# Recognizing a Charged Surface on a tRNA-Specific Adenosine Deaminase

A protein surface that mixes positive charges with hydrophobic side chains poses an awkward problem. A partner must cover the nonpolar groups without cutting the charged ones off from water or a countercharge. The tRNA-specific adenosine deaminase from Cyanophyceae presented such a site, with lysines and an arginine bordering a small hydrophobic patch.

Target sequence: MISQAEYDRHLYWMNKAIALAKIAGKSGEIPVGAVIIDNKNQPIAQSANRKEKNHDPTAHAEILAIRAAAQHHQNWHLNNCTLYVTLEPCPMCAGAILHARLKTVVYGTDDPKTGVLRSVANFPDATFSNHRPEIIGGIASSDCRQLLQTWFMKTRQSCSNIQHKWVT

The starting design was a helical minibinder of 66 residues: QKLSLEELLDMLADEFQKLMEKGLYKEAEELADKMVEIVEEHEEDEDYSEFKEDLEEIIEEIKKLQ

Backbone model:
């Protein structure tokens, strides 16, 4: 259970991640955004999905944010940091989260197909895991889910208009 | 060489993405504003109206990051 003040703080940072996700979506990326804050509540990384733009299958919002935060700290340990991400992490990102030793992971909407913090698996509690962040799901979940659903519907229309210029 | 409008906007979009990646949101907003102006100067080409709307939405979202 979290207090109203904690909820409001998580919502504030999740809304930043949502803004990043929306911008990425307009650029032809799956609209996932991420923010990492330090123990002084300062943002040290802000990223969004960039698989298409970077031609990099690993360029998920979480991976980019973790890399940027580690550079900021000059340290691969992020054990006093909180990750906010609009979508439940997949196996790759969950593994990176565990390696980075993040203190807390806050996510928006569940990923019923590949989410492994609680949906299709629970990586932090698995026998191979040596780290368990605090996990908070469902912050702004309706907004995060609607963003993905809307993007998916528009992308299914498969049009070559100017709207998709950002990707190519 | 003289760039076509499409080539110019592609180059500016690439620069916009680099600014966003670096967290340079004020600069990214300024570039997006410039891209809107360029599209507006060429409004006889209706192919760009949806792109302009996307840019305007992007500008509103960048303001939330600042």
């Amino acid at each position: 259970m979290i207090s109203q003040a904690e909820y409001d703080r998580h919502l504030y940072w999740m809304n930043k991640a949502i803004a990043l996700a929306k911008i990425a979506g307009k650029s032809g990326e799956i609209p996932v955004g991420a923010v990492i804050i330090d123990n002084k509540n300062q943002p040290i990384a802000q990223s969004a999905n960039r698989k298409e733009k970077n031609h990099d299958p690993t360029a998920h919002a979480e991976i980019l944010a973790i890399r940027a935060a580690a550079q900021h700290h000059q340290n691969w340990h992020l054990n006093n940091c909180t990750l906010y991400v609009t979508l439940e992490p997949c196996p790759m990102c969950a593994g990176a989260i565990l390696h980075a030793r993040l203190k807390t992971v806050v996510y928006g909407t569940d990923d019923p197909k590949t989410g492994v913090l609680r949906s299709v698996a629970n990586f932090p509690d698995a026998t191979f895991s040596n780290h368990r962040p605090e996990i908070i799901g469902g912050i702004a979940s309706s907004d995060c889910r609607q963003l993905l659903q809307t993007w998916f519907m528009k992308t299914r229309q498969s049009c070559s208009n100017i709207q998709h210029k950002w990707v190519t | 060489q003289k760039l076509s409008l499409e080539e110019l906007l592609d180059m500016l979009a690439d620069e916009f993405q680099k600014l966003m990646e670096k967290g340079l949101y004020k600069e990214a907003e300024e570039l997006a504003d410039k891209m809107v102006e360029i599209v507006e100067e060429h409004e006889e080409d209706e192919d760009y109206s949806e792109f302009k709307e996307d840019l305007e939405e992007i500008i509103e979202e960048i303001k939330k990051l600042q």

All structures, and all gains or losses in binding, were computed rather than measured. Each variant was compared with its parent sequence, the best design up to that point.

## The charged rim of the site

The first variant carried glutamate in place of Gln17, phenylalanine in place of Asp54 and glutamate in place of Lys64. Gln17 had hydrogen-bonded to the target's Ser27 and Arg50 and rested against Lys53. Asp54 had formed a salt bridge with the target's Lys26, and Lys64 a backbone hydrogen bond with its Lys16. With these mutations, predicted affinity fell sharply, and the binder could not be placed reliably. Removing the countercharge to Lys26 may have contributed, but the effects could not be separated.

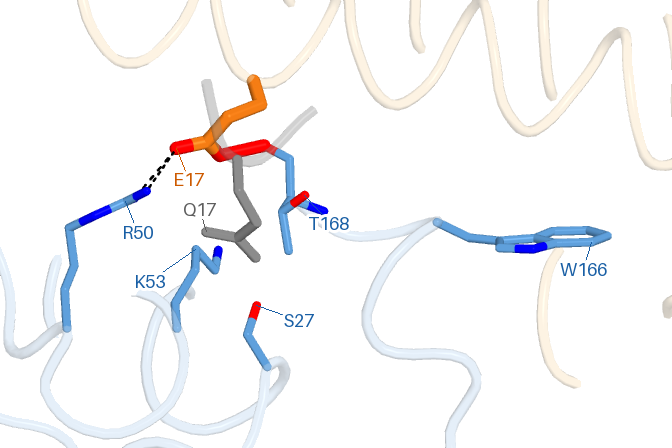
Glutamate in place of Gln17 near the target's Ser27, Arg50 and Lys53, with the old side chain gray, the new one orange and target residues blue. These views use one predicted model apiece and draw its polar contacts as dashes; the text counts only contacts that most of the models share.

The next variant had asparagine in place of Asp47, tyrosine in place of Phe51 and leucine in place of Lys64. Asp47 had made no lasting contact, Phe51 had lain against the target's Ile162 and Trp166, and Lys64 had its backbone bond to Lys16. When these were applied, modelled binding weakened. Asn47 stayed clear of the target, and Leu64 kept the backbone bond. Tyr51 retained Trp166 but exchanged Ile162 for Lys165, which the binder's Asp10 no longer touched. The added hydroxyl may have unsettled this packing, though it was not tested alone.

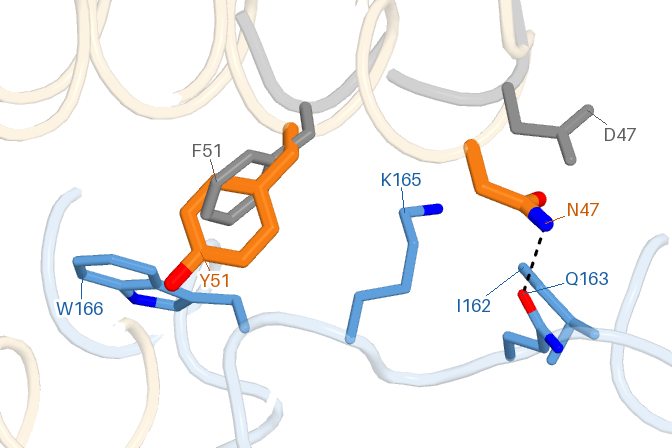
Tyrosine in place of Phe51 and asparagine in place of Asp47, with the target's Ile162, Lys165 and Trp166.

Glutamate in place of Asp10 came with leucine in place of Glu57 and arginine in place of Glu61. Asp10 had touched the target's Lys165, while Glu57 and Glu61 had paired with its Lys26 and Lys22, respectively. Introduced into the parent sequence, the mutations greatly loosened predicted binding and left no dependable model of the complex. Removing acids and adding a positive charge opposite these lysines probably spoiled the electrostatic match.

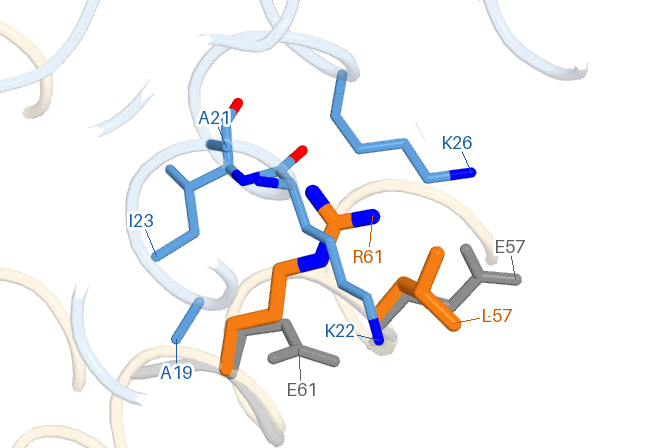
Arginine in place of Glu61 and leucine in place of Glu57, overlaid on the parent's pose beside the target's Lys22, Ile23 and Lys26.

Aspartate in place of Gln17 was tested alone, at the position that had hydrogen-bonded to the target's Ser27 and Arg50. The prediction, in a word, was better, and this variant became the parent sequence. Asp17 formed salt bridges with the target's Arg50 and Lys53, although the binder's Asp10 lost touch with Lys165. A short carboxylate apparently suited these basic residues better than a neutral amide. Glutamate had been tried here only in company, so the importance of length remained uncertain.

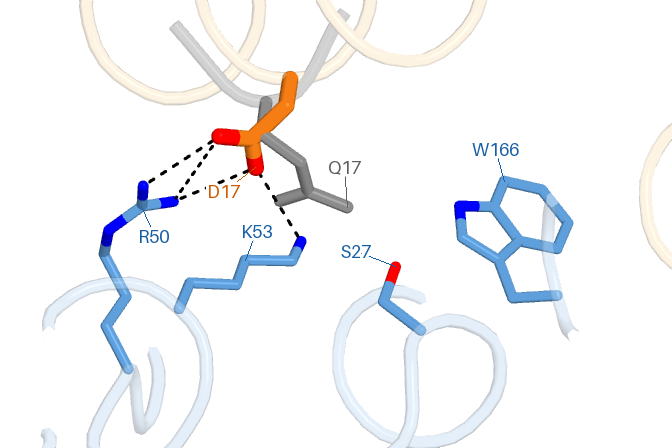
Aspartate in place of Gln17, with the target's Ser27, Arg50 and Lys53.

## The hydrophobic patch and its borders

Another variant combined tyrosine in place of Asp10 with tryptophan in place of Glu61. Asp10 had by then rested on the target's Val167, and Glu61 had lain across Ala19 and Ile23 while pairing with Lys22. Under these mutations, computed affinity dropped steeply, and no convincing binding arrangement emerged. Tryptophan could not replace the ion pair and may have crowded the target helix, though the tyrosine could also have contributed.

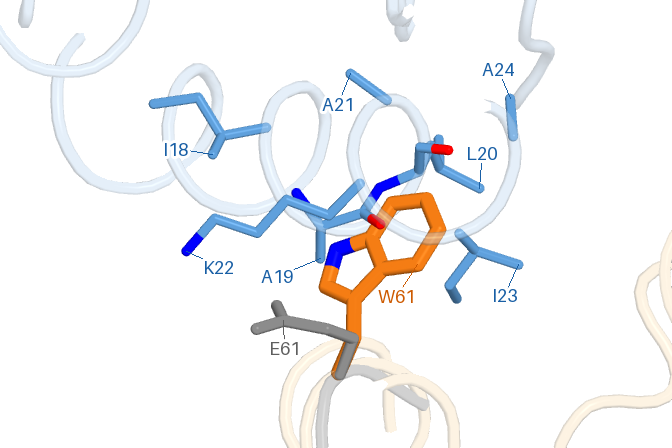
Tryptophan in place of Glu61, overlaid on the parent's pose near the target's Ala19, Lys22 and Ile23.

Isoleucine in place of Met20, methionine in place of Glu21 and lysine in place of Glu50 followed. Met20 had touched the target's Ile23, Glu21 had paired with its Arg50, and Glu50 had lacked a stable partner. With this set, predicted affinity rose, and all three mutations were carried forward. Ile20 grazed the target's Leu20, Ile23 and Gln46, while Met21 lay against Arg50 and made a backbone hydrogen bond with Gln46. The binder's Asp14 gained a salt bridge with the target's Lys53, against which Asp17 no longer packed. These adjustments seemingly outweighed the lost Glu21 ion pair and the new Lys50's proximity to the target's like-charged Lys26, but no single mutation could be credited.

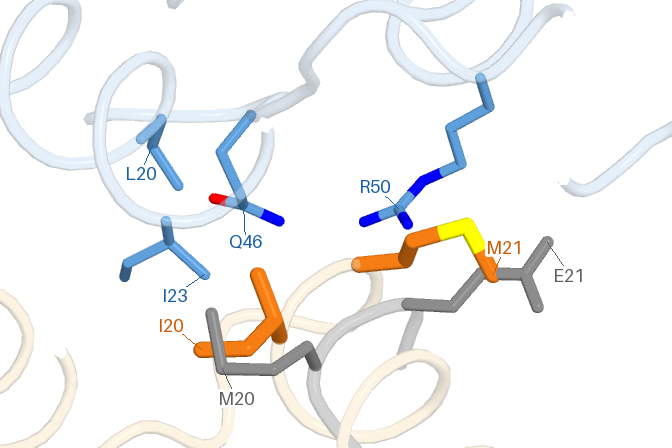
Methionine in place of Glu21 and isoleucine in place of Met20, with the target's Leu20, Ile23, Gln46 and Arg50.

Leucine in place of Asp17 altered only the residue that had bridged the target's Arg50 and Lys53. When it was applied, modelled binding weakened greatly. Leu17 merely rested against the target's Ser27. Since leucine and aspartate branch at the same carbon, the result pointed to charge, more than shape, as the useful property here.

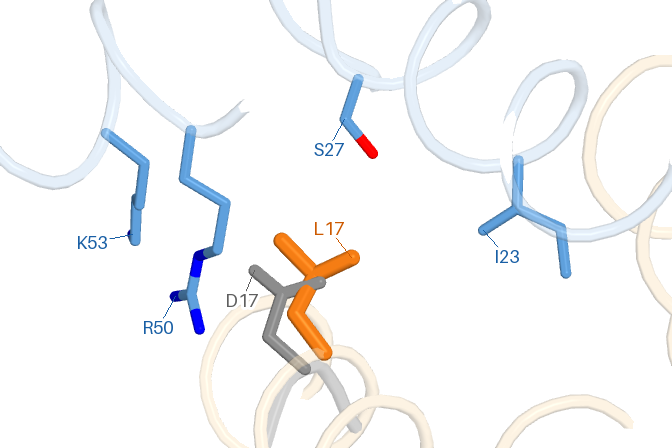
Leucine in place of Asp17, with the target's Ser27, Arg50 and Lys53.

Tyrosine in place of Ile20 was paired with isoleucine in place of Glu61. Ile20 had lightly touched the target's Leu20, Ile23 and Gln46, and Glu61 had contacted Ile23 and paired with Lys22. In the parent sequence, these mutations severely loosened predicted binding, leaving the binder's position uncertain. The ring may have been too bulky, and Lys22 had again been denied its acid. Every replacement of Glu61 had fared badly, although each came with other changes.

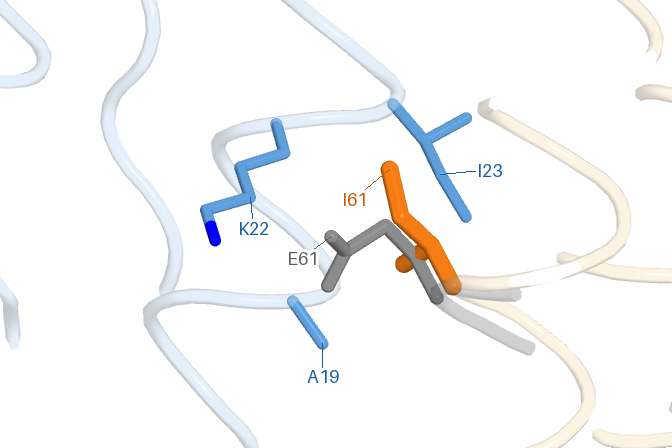
Isoleucine in place of Glu61, with the target's Ala19, Lys22 and Ile23.

Next came arginine in place of Phe16, which had packed against the target's Ile23, and lysine in place of Asp47, which had made no regular contact. The computed verdict was better, and this variant became the parent sequence. Arg16 only brushed the target's Ser27, and Lys47 its Trp166, but the binder settled into a shifted position. Its Asp14 switched salt-bridge partners from Lys53 to Arg50, Ile20 packed against Ile23, and Tyr25 hydrogen-bonded to Gln46. The benefit probably came from this repositioning, since the new side chains' own contacts explained little.

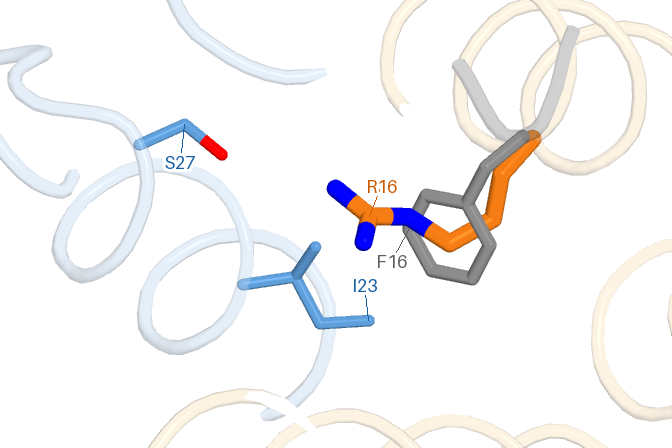
Arginine in place of Phe16, with the target's Ile23 and Ser27.

## Along the binder's helices

Leucine in place of Glu56 changed a residue with no persistent target contact. Under this mutation, predicted affinity hardly moved, and the parent sequence was retained. Leu56 was equally uninvolved, so its hydrophobic surface presumably had nothing on the target to cover.

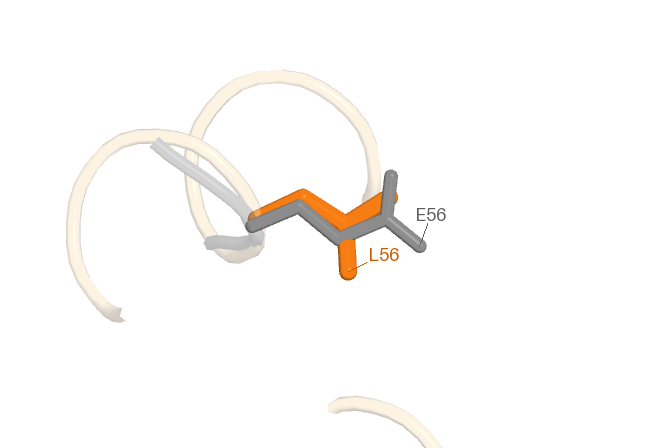
Leucine in place of Glu56, with no target residue near enough to be drawn.

Leucine in place of Ala13 was combined with phenylalanine in place of Leu65. Ala13 had just reached the target's Thr168, while Leu65 had sat against Lys16, Ala19 and Leu20. With these mutations, predicted affinity fell far below the parent's. Leu13 met the target's Trp166, and Phe65 kept the leucine's partners, so the contacts did not explain the loss. Either enlarged side chain may have strained the fit.

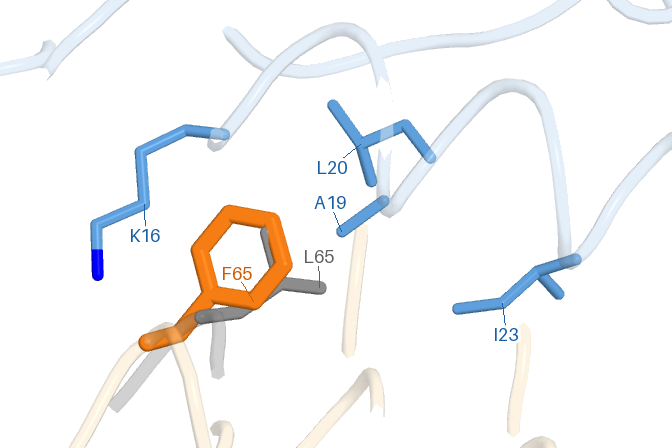
Phenylalanine in place of Leu65, with the target's Lys16, Ala19, Leu20 and Ile23.

A further variant had glycine in place of Ala13, glutamate in place of Asp33 and aspartate in place of Glu57. Ala13 had grazed the target's Thr168, Asp33 had no steady partner, and Glu57 had paired with Lys26. When these were applied, modelled binding persisted essentially unchanged, and none was adopted. Gly13 and Glu33 stayed out of contact, while Asp57 preserved the salt bridge, suggesting that the target's flexible lysine could reach either acid.

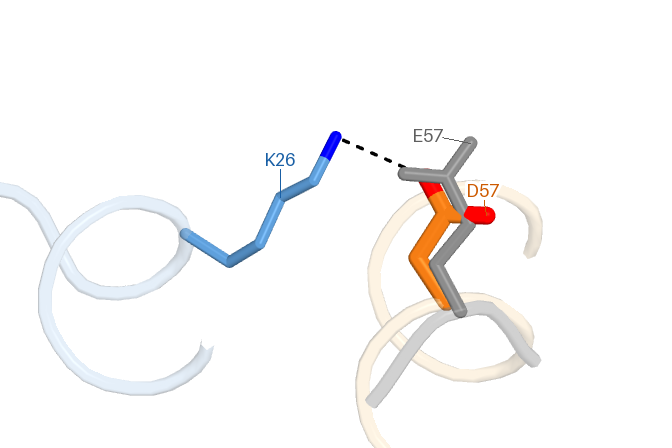
Aspartate in place of Glu57, with the target's Lys26.

Glutamine in place of Asp14, isoleucine in place of Phe51 and methionine in place of Leu65 were tested together. Asp14 had paired with the target's Arg50 and touched Lys53, Phe51 had lain on Trp166 and Thr168, and Leu65 on Lys16, Ala19 and Leu20. Built into the parent sequence, they loosened predicted binding. The binder shifted, Gln14 made a backbone hydrogen bond with the target's Gln46, Ile51 lost contact, and Met65 touched Ala19 and Ile23. The target's Arg50 gained the binder's Asp10 as a partner but lost Asp17 and Met21. The new arrangement apparently did not make up for the missing acid and aromatic ring.

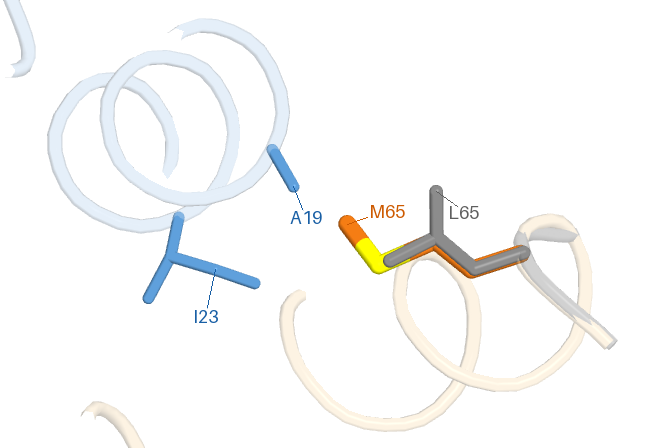
Methionine in place of Leu65 near the target's Ala19 and Ile23, with the parent binder overlaid on the new pose.

## The contacts at the target's Gln46 and Lys26

Phenylalanine in place of Tyr25 removed the hydroxyl from a residue that had both packed against and hydrogen-bonded to the target's Gln46. The predicted effect, in a word, was neutral, and the tyrosine stayed. Phe25 maintained the packing, while a backbone hydrogen bond with Gln46 passed from the binder's Met21 to Gly23. The hydroxyl therefore seemed dispensable.

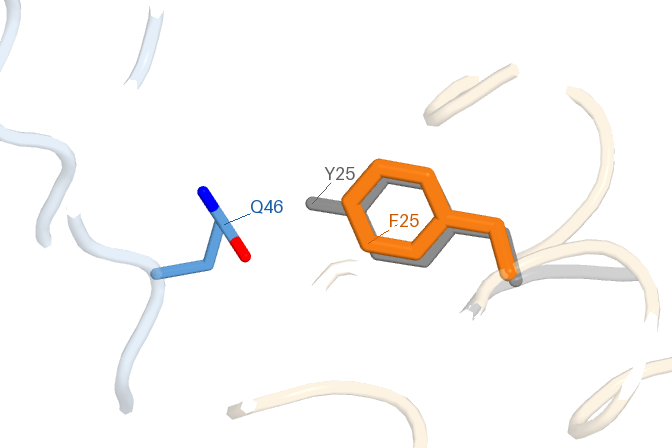
Phenylalanine in place of Tyr25, with the target's Gln46.

Proline in place of Leu5 then joined phenylalanine in place of Tyr25 and aspartate in place of Glu57. Leu5 had been outside the interface, whereas Tyr25 and Glu57 had engaged the target's Gln46 and Lys26. Under this combination, computed affinity remained about level, and the parent stood. Pro5 made no contact, Phe25 and Asp57 kept their partners, and the backbone bond again moved to Gly23. The binder's Glu61 lost its salt bridge with the target's Lys22, which suggested that this ion pair alone did not explain the poor results of replacing Glu61.

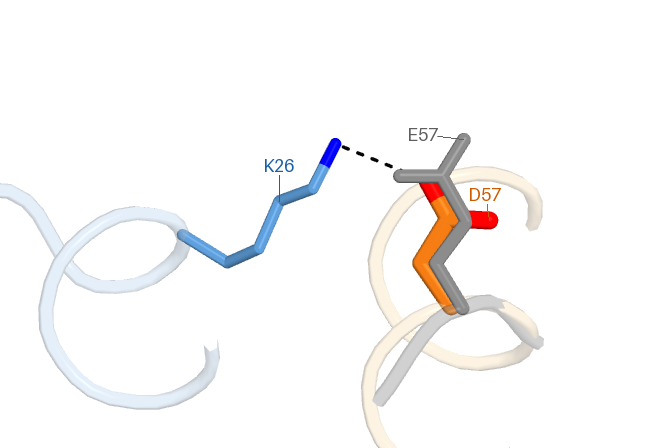
Aspartate in place of Glu57, beside the target's Lys26.

Histidine in place of Lys2, a loop residue without a stable target contact, accompanied aspartate in place of Glu57, a partner of the target's Lys26. With these mutations, predicted affinity stayed about where it was, and neither was kept. His2 remained uninvolved and Asp57 again held the salt bridge, so the shorter acid appeared to offer no advantage.

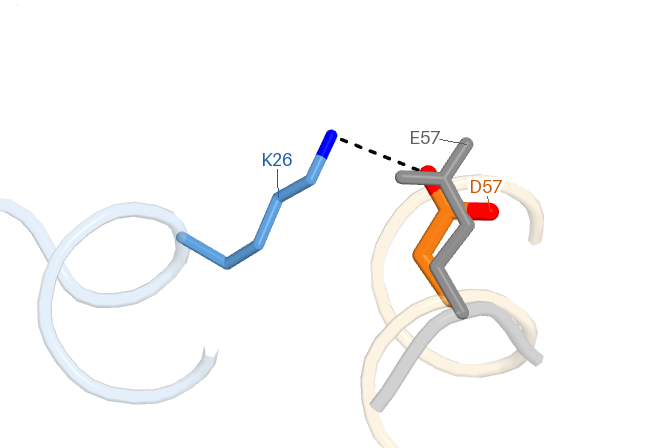
Aspartate in place of Glu57, shown with Lys26 of the target.

## The whole interface

The best design carried Arg16, Asp17, Ile20, Met21, Lys47 and Lys50. It was predicted to bind far better than the starting design, with a confidently modelled interface.

Final sequence: QKLSLEELLDMLADERDKLIMKGLYKEAEELADKMVEIVEEHEEDEKYSKFKEDLEEIIEEIKKLQ

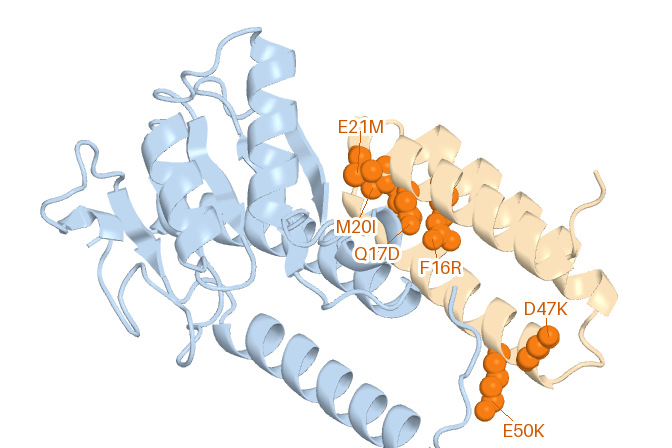
The final complex, with the target pale blue, the binder pale orange and side chains that differ from the start shown as orange spheres.

The predictions favored acids placed directly opposite the target's basic residues. The clearest case was the binder's Asp17, which outperformed glutamine and leucine and, with Asp14, engaged the target's Arg50. The binder's Asp54 and either acid at position 57 faced Lys26, while Glu61 lay across Ala19, Lys22 and Ile23. Placement appeared to matter more than net charge, since basic residues were accepted at binder positions 16, 47 and 50.

For the hydrophobic patch formed by the target's Ala19, Leu20 and Ile23, the models favored moderately sized aliphatic side chains, supplied by the binder's Ile20, Ile58 and Leu65. The binder's Tyr48 and Phe51 packed against the target's Trp166, and either tyrosine or phenylalanine at position 25 served against Gln46.

The predictions argued most directly against a hydrophobic residue at binder position 17. On the weaker evidence of combined mutations, they also disfavored removing the acids at 14, 54, 57 or 61, replacing Phe51, and adding bulk at 13, 20 or 65. Changes away from the target, at binder positions 2, 5, 33 and 56, offered no predicted gain.